Client: The target is an HTH cro/C1-type domain-containing protein: MKTKVKELRTEVKMTQQQLADLVYVSSRTIISIEKGQYSPSLMLAYRMAQVFGVTVEDLCCLKENKELEDRQYEDL

The starting antibody Fv is: VH: EVQLVESGGGLVQPGRSLRLSCTASGFNFSEHFMDWVRQAPGKGLEWVAEIASPDSDVHTEYAESVKGRFTISRDDSKSIVYLQMNSLRTEDTALYYCTRLLMELEDDREFVWMDVWGKGTTVTVSS VL: DIQMTQSPSSVSASVGDRVTITCRASQSISSNLNWYQQKPGKAPKLLIYKASTLQSGVPSRFSGSGSGTDFTLTISSLQPEDFASYFCQQSDRIPLTFGGGTKVEME

Modelled complex:
Amino acid sequence: MKTKVKELRTEVKMTQQQLADLVYVSSRTIISIEKGQYSPSLMLAYRMAQVFGVTVEDLCCLKENKELEDRQYEDL
Amino acid sequence: EVQLVESGGGLVQPGRSLRLSCTASGFNFSEHFMDWVRQAPGKGLEWVAEIASPDSDVHTEYAESVKGRFTISRDDSKSIVYLQMNSLRTEDTALYYCTRLLMELEDDREFVWMDVWGKGTTVTVSS
Amino acid sequence: DIQMTQSPSSVSASVGDRVTITCRASQSISSNLNWYQQKPGKAPKLLIYKASTLQSGVPSRFSGSGSGTDFTLTISSLQPEDFASYFCQQSDRIPLTFGGGTKVEME
């Protein structure tokens, strides 16, 4: 899942550990989300969105991710 | 098949340095966290260090007993993880294993485990 | 740091016996507990992760249970290849810590 977590976090010069502490997860979880290896839960995405003052839709790039996922259904 | 092969161990005097290497094959190396675990002769297991592979941020963690002396690094183009060991002490004498760390997220909780281990490389620190 | 207390330190058993090994964490680790097997001269091998999930290729005679602070590895009917050392490991937080090990040996 593509997200803007890394971009938004680095814009405010926040470390991965600092973000992890604010949203009650480990730094490994933040790293995995930033690498696109794991999708955050809805509540985790909301907590991160509140930290950065953005919507979950923007944070998690939902329009782009939906378009990519829809292509997989077209290939069935 | 997934494999990890350690090398670079040896006999050294206290205060000297060694660099361990772990060559990975059979999986997408750049997508995985990698760890070092050591086992002193006739003793249990001790976690040593961990590294992730972010594009621009490097996540590393160290056991307190090695912090400041050991440095974990990786070369994703060669699929190698390194452990640079400086200021070696007799208590660093151990068999050093390279491990692959797997992660799963479930309801905002992370679970990690070491699913693949190398055969280890022996480090002996003795006068 | 989370201390892992593993017991017993050794057990003498015969083929066919039920063997139970316990592991206690100094504070709650929920289900972040893994079990490894180590035969003499060999690397550790993952048996169980997330307290109770059996790793692929591990025989069903191995099972894990527990949550919070108290965890159990059970071998329902010991086989000759099961004489080995067993280690629990918490993976809830850094530093990752292992129990002291349990040696299962032939009576």
């Amino acid at each position: 899942m593509k997200t803007k977590v890394k971009e938004l976090r680095t814009e405010v010069k926040m470390t991965q550990q600092q973000l992890a502490d604010l949203v009650y997860v480990s730094s490994r979880t933040i790293i995995s989300i930033e690498k696109g290896q794991y999708s955050p839960s809805l509540m985790l995405a909301y907590r991160m969105a509140q930290v950065f003052g953005v919507t979950v839709e923007d944070l998690c790039c939902l329009k782009e991710n939906k378009e990519l996922e829809d292509r997989q259904y077209e290939d069935l | 098949e997934v494999q990890l092969v350690e090398s670079g161990g040896g006999l050294v005097q206290p205060g000297r340095s060694l660099r361990l290497s772990c060559t990975a094959s059979g999986f997408n190396f750049s997508e995985h966290f990698m760890d070092w675990v050591r086992q002193a002769p006739g003793k249990g297991l001790e976690w040593v260090a961990e590294i992730a592979s972010p594009d621009s941020d490097v996540h590393t963690e160290y056991a307190e007993s090695v912090k400041g002396r050991f440095t974990i690094s990786r070369d994703d183009s060669k699929s190698i993880v390194y452990l640079q060991m400086n200021s070696l002490r007799t208590e660093d004498t151990a068999l050093y294993y390279c491990t692959r760390l797997l992660m799963e997220l479930e309801d905002d909780r992370e679970f990690v485990w070491m699913d693949v281990w190398g055969k280890g490389t022996t480090v002996t620190v003795s006068s | 740091d989370i201390q892992m207390t593993q017991s017993p330190s050794s057990v003498s058993a015969s083929v066919g016996d039920r063997v139970t090994i316990t592991c206690r964490a100094s504070q709650s680790i929920s289900s972040n507990l893994n079990w490894y097997q180590q035969k003499p001269g060999k690397a550790p091998k993952l048996l169980i992760y997330k307290a109770s999930t059996l790793q692929s290729g591990v025989p069903s005679r191995f099972s894990g249970s527990g949550s919070g602070t108290d965890f159990t590895l059970t071998i329902s009917s010991l086989q000759p290849e099961d004489f080995a050392s067993y280690f629990c490991q918490q993976s809830d937080r850094i530093p990752l810590t292992f129990g002291g090990g349990t040696k299962v040996e032939m009576e």

Consultant: Every structure and outcome here is a computed prediction, with no laboratory measurement behind it.

Client: Numbering each chain sequentially, with HC for heavy and LC for light, how does HC L105D + LC L96F fare?

Consultant: It ranks worse than the start, which remains the reference, our best design so far. In CDR-H3, HC L105 rests against target T29 and Y38. Aspartate keeps those contacts and hydrogen-bonds to target T29 and S32, while LC 96, in CDR-L3, only grazes target R28 either way. Burying a charge may cost more than those bonds repay, though the mutations aren't separated.

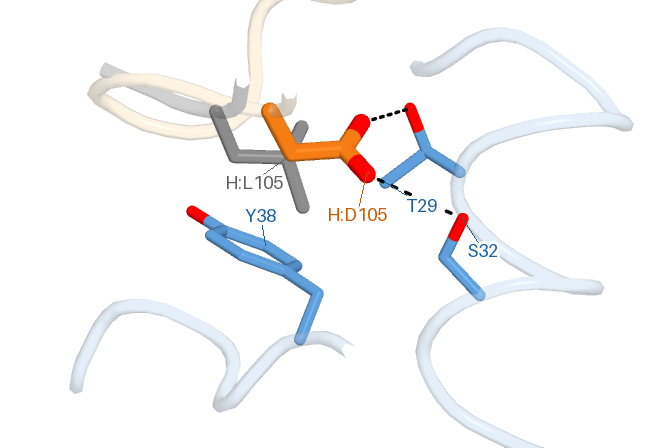
HC L105D beside target T29, S32 and Y38, with the old side chain gray, the new one orange and target residues blue. Dashes in these pictures mark polar contacts in a single prediction; the text goes by what most predictions agree on, which may be fewer bonds.

Client: What about HC D108W?

Consultant: This is expected to reduce affinity. The CDR-H3 aspartate hydrogen-bonds to target S41, touches L44 and forms a salt bridge with R47. Tryptophan lies against target V25, S41 and L44, but its bulk apparently cannot replace the polar interactions.

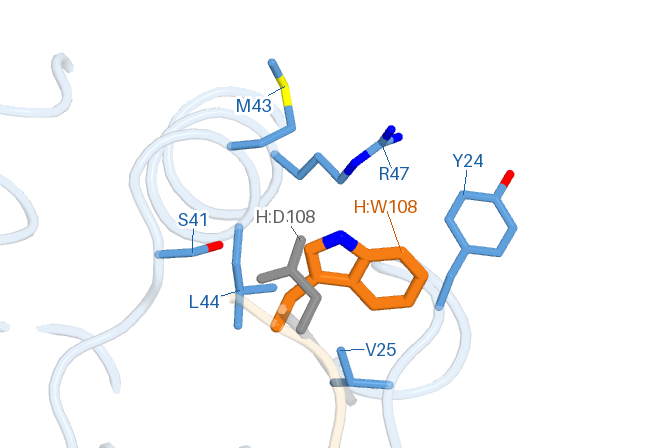
HC D108W with target V25, S41, L44 and R47.

Client: And HC A52W + LC I94Q?

Consultant: The ranking is about the same, so neither is kept. In CDR-H2, tryptophan retains alanine's contact with target I31 and reaches K35 too. LC 94, in CDR-L3, stays at the fringe of target R28.

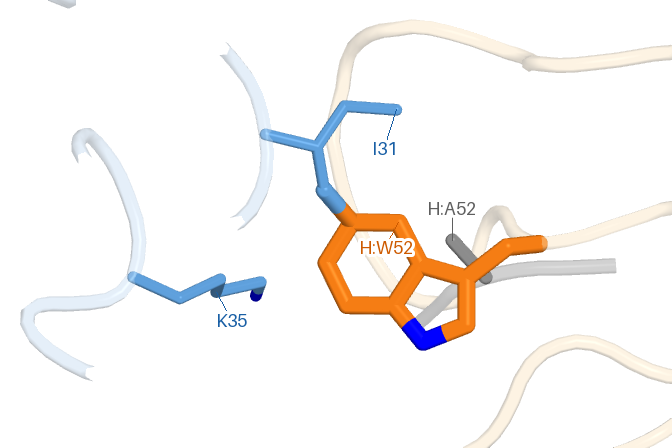
HC A52W beside target I31 and K35.

Client: What does HC S53I do?

Consultant: It ranks better and becomes the reference. This CDR-H2 serine scarcely reaches target K35, whereas isoleucine nestles against both I31 and K35. A branched hydrocarbon plausibly suits the patch formed by the target's isoleucine and the nonpolar stem of its lysine.

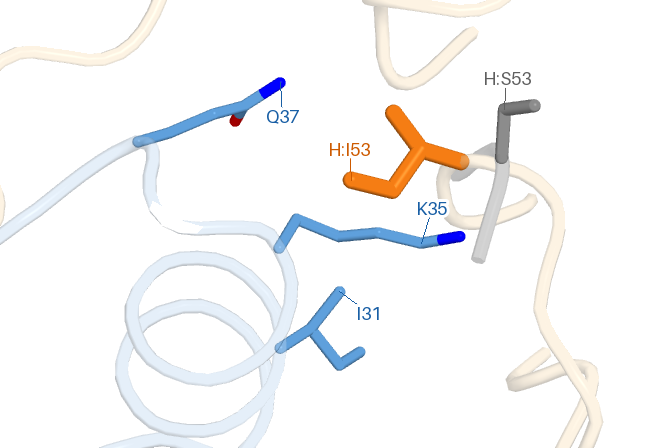
HC S53I with target I31, K35 and Q37.

Client: How does HC E110D compare?

Consultant: It is expected to enhance affinity, and is carried forward. Both acids, in CDR-H3, hydrogen-bond to target S26 and form a salt bridge with R28. Aspartate gives up some packing against that arginine, while HC D108 gains a backbone hydrogen bond to target T29. The shorter side chain may let the loop settle better while preserving the charge pair.

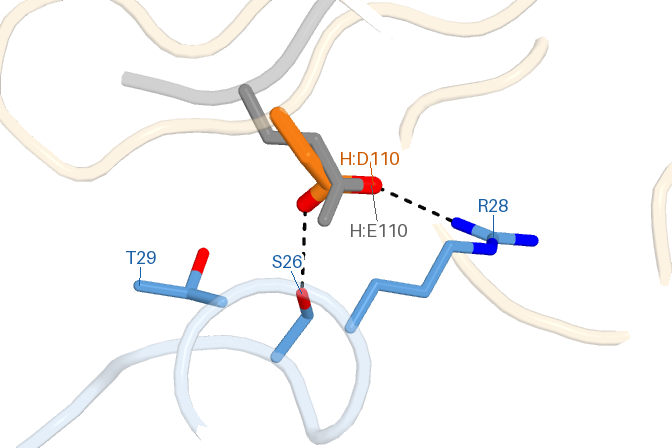
HC E110D beside target S26, R28 and T29.

Client: What happens with HC E50W + HC H59I?

Consultant: That variant ranks far lower. In CDR-H2, HC E50's salt bridge with target R28 gives way to tryptophan packing. HC 59 loses its hydrogen bond to target S27, keeps I31 and now touches Q16. Either polar loss could be responsible, and new contacts elsewhere don't compensate.

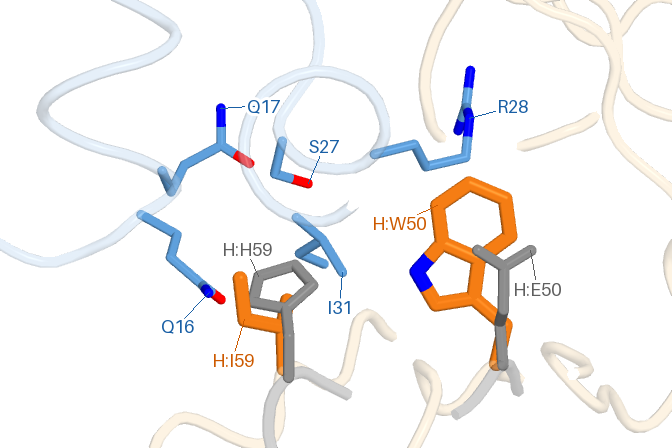
HC E50W + HC H59I with target Q16, S27, R28 and I31.

Client: And HC M103W?

Consultant: It ranks worse. Like the CDR-H3 methionine, tryptophan leans on target R28, and it adds a hydrogen bond to S32. But the binder shifts: HC I53 and HC P54 lose their contacts with target K35, and HC D55 trades its salt bridge with target K6 for one with R9. The ring may be too bulky for the original arrangement.

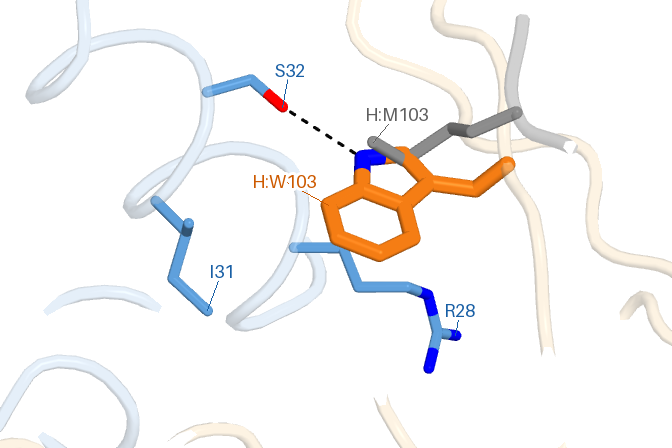
HC M103W beside target R28, I31 and S32.

Client: Where does HC D55E + HC L105F land?

Consultant: About level, so the reference stands. In CDR-H2, HC D55 pairs with target K6 but sits near the like charge of E34. Glutamate avoids that and bridges to both target K6 and K35. Phenylalanine adds target S32 to leucine's contacts, while HC M103 loses touch with target R28. Gains and losses may cancel.

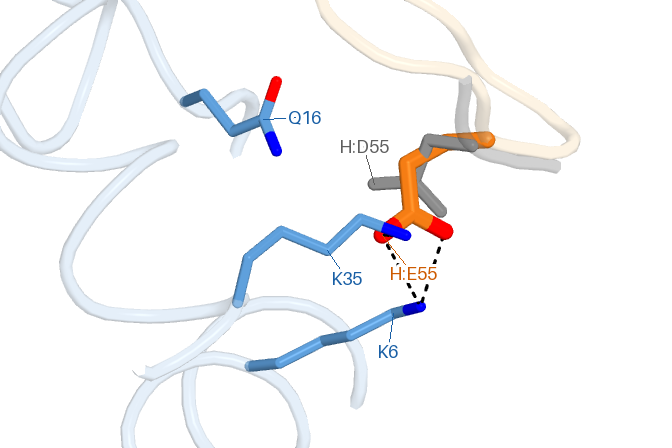
HC D55E with target K6, Q16 and K35.

Client: What about LC L96Q?

Consultant: Predicted affinity is essentially unchanged, and the mutation isn't kept. Leucine and glutamine both merely brush target R28, suggesting this position contributes little.

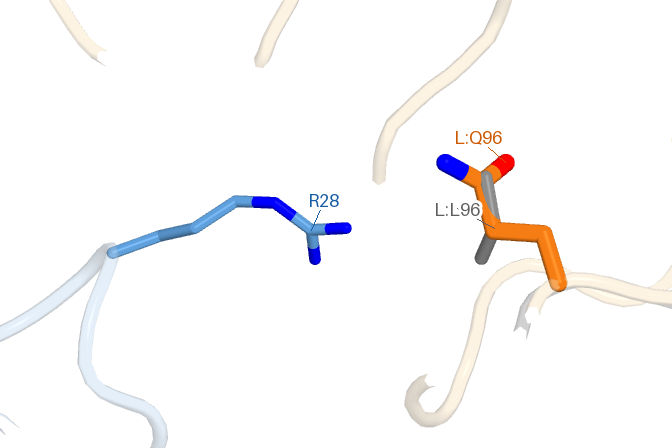
LC L96Q beside target R28.

Client: How does HC E50Q + LC L96Y do?

Consultant: It ranks far worse. Glutamine resembles glutamate in shape but lacks its charge, and the salt bridge to target R28 disappears. The tyrosine's new hydrogen bond to that arginine doesn't rescue the variant. Both variants that remove HC E50 fall sharply, which implicates its charge, although neither changes it alone.

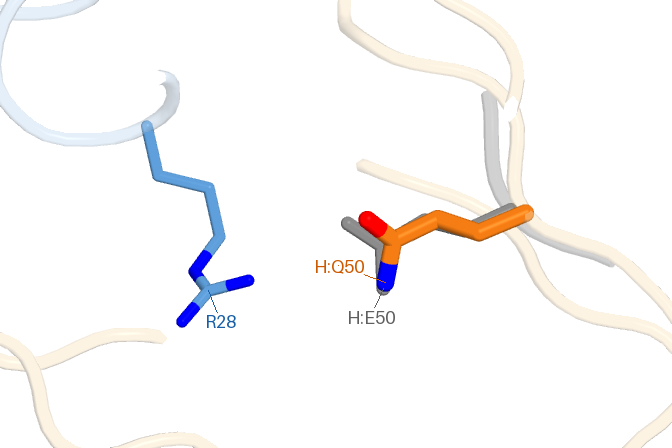
HC E50Q beside target R28.

Client: And HC L105I + HC D107N?

Consultant: This pair ranks higher and becomes the reference. Isoleucine keeps leucine's contact with target Y38 but loses T29. HC 107, also in CDR-H3, hardly meets target Y38 before or after. The contacts don't explain the gain, and neither mutation can take sole credit.

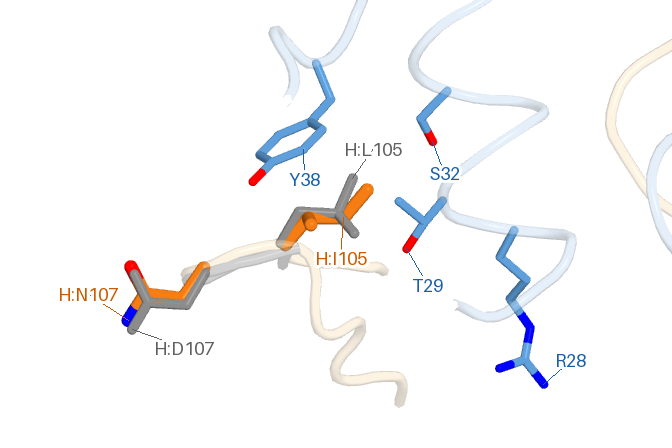
HC L105I + HC D107N with target T29, S32 and Y38.

Client: What is the effect of HC I105Q?

Consultant: It is expected to reduce affinity. Glutamine still lies against target Y38 and adds a hydrogen bond to S32. As with the earlier aspartate variant, extra hydrogen bonding accompanies a poorer result, suggesting that a nonpolar side chain fits better beside this aromatic ring.

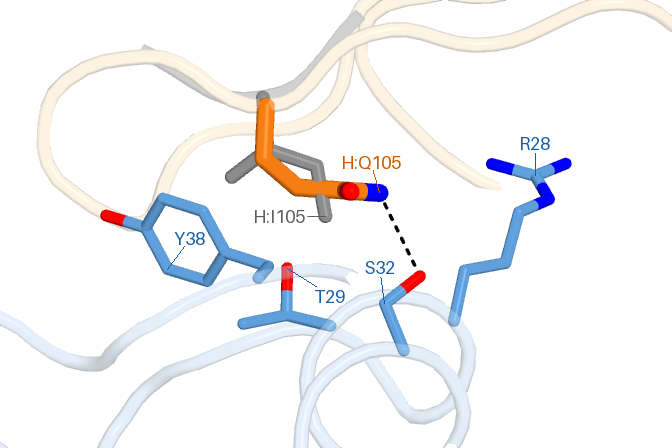
HC I105Q beside target S32 and Y38.

Client: How about HC F33M?

Consultant: It ranks lower. The CDR-H1 phenylalanine spans target R28 and I31, while methionine retains only the arginine contact. A broad, rigid ring probably covers this surface better than a flexible chain.

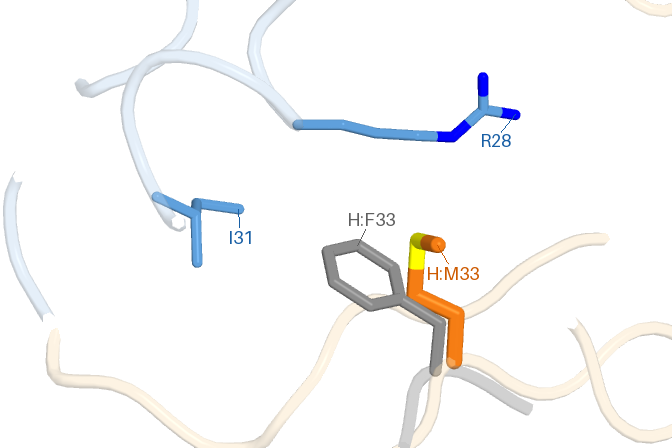
HC F33M with target R28 and I31.

Client: What does HC D108Y do?

Consultant: It is expected to reduce affinity greatly. In the reference, HC D108 uses its side chain and backbone in a hydrogen-bond network with target T29, Y38 and S41. Tyrosine loses that network and sits against target V25, M43 and L44. Together with the tryptophan result, this suggests the site needs a compact hydrogen-bond acceptor more than added hydrophobic contact.

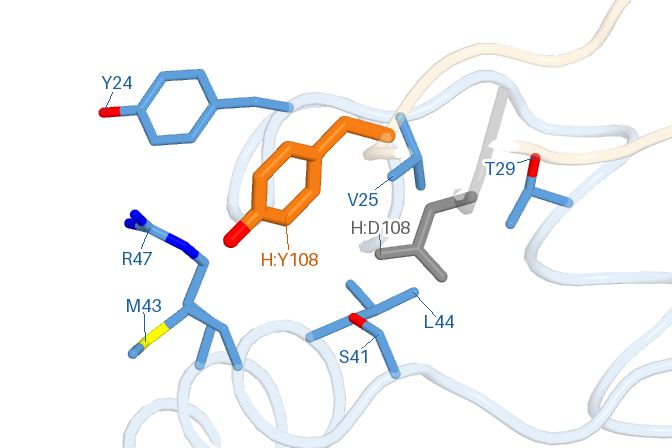
HC D108Y with target V25, T29, S41, M43 and L44.

Client: And HC M103F?

Consultant: This variant ranks worse. Phenylalanine preserves the contact with target R28, but HC P54 and HC D108 lose their backbone hydrogen bonds to target K35 and T29, respectively, and HC H59 leaves target I31. As with tryptophan, a ring here seems to disturb contacts elsewhere.

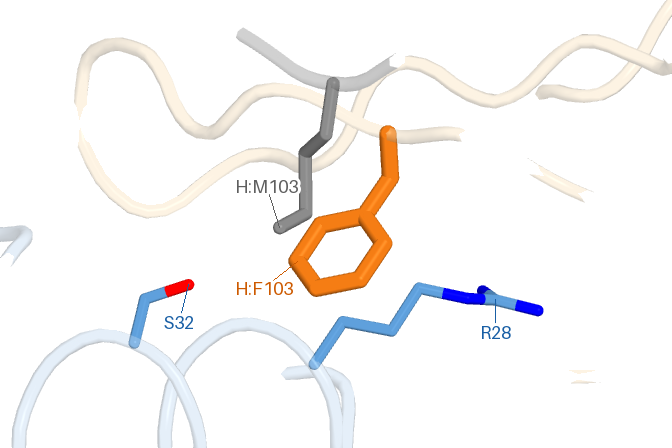
HC M103F beside target R28 and S32.

Client: Which design is best overall?

Consultant: The one carrying HC S53I + HC L105I + HC D107N + HC E110D. It ranks far better than the start, and its interface is confidently predicted. Its sequence is: VH: EVQLVESGGGLVQPGRSLRLSCTASGFNFSEHFMDWVRQAPGKGLEWVAEIAIPDSDVHTEYAESVKGRFTISRDDSKSIVYLQMNSLRTEDTALYYCTRLLMEIENDRDFVWMDVWGKGTTVTVSS VL: DIQMTQSPSSVSASVGDRVTITCRASQSISSNLNWYQQKPGKAPKLLIYKASTLQSGVPSRFSGSGSGTDFTLTISSLQPEDFASYFCQQSDRIPLTFGGGTKVEME

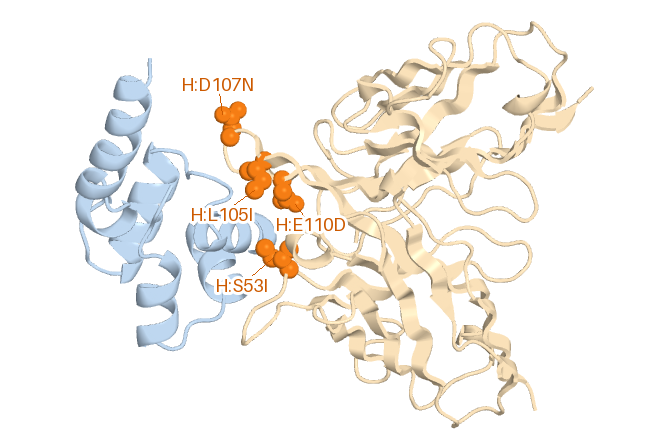
The whole final complex, with the target pale blue, the binder pale orange and side chains that differ from the start as orange spheres.

Client: So what does this target want from a binder?

Consultant: The predictions favor a heavy-chain interface built around target R28. Acids at HC 50 and HC 110 pair with its charge, with aspartate preferred at the latter, while HC F33, HC M103 and HC V112 surround it with nonpolar surface. They also favor isoleucine at HC 53 against target I31 and K35, a nonpolar residue at HC 105 beside target Y38, and aspartate at HC 108 bonding to target Y38 and S41.

They argue against removing the HC 50 acid, replacing the HC 33 ring with methionine, putting aromatics at HC 103 or HC 108, and making HC 105 polar. An added hydrogen bond or a larger side chain is worth judging by what it displaces across the whole interface.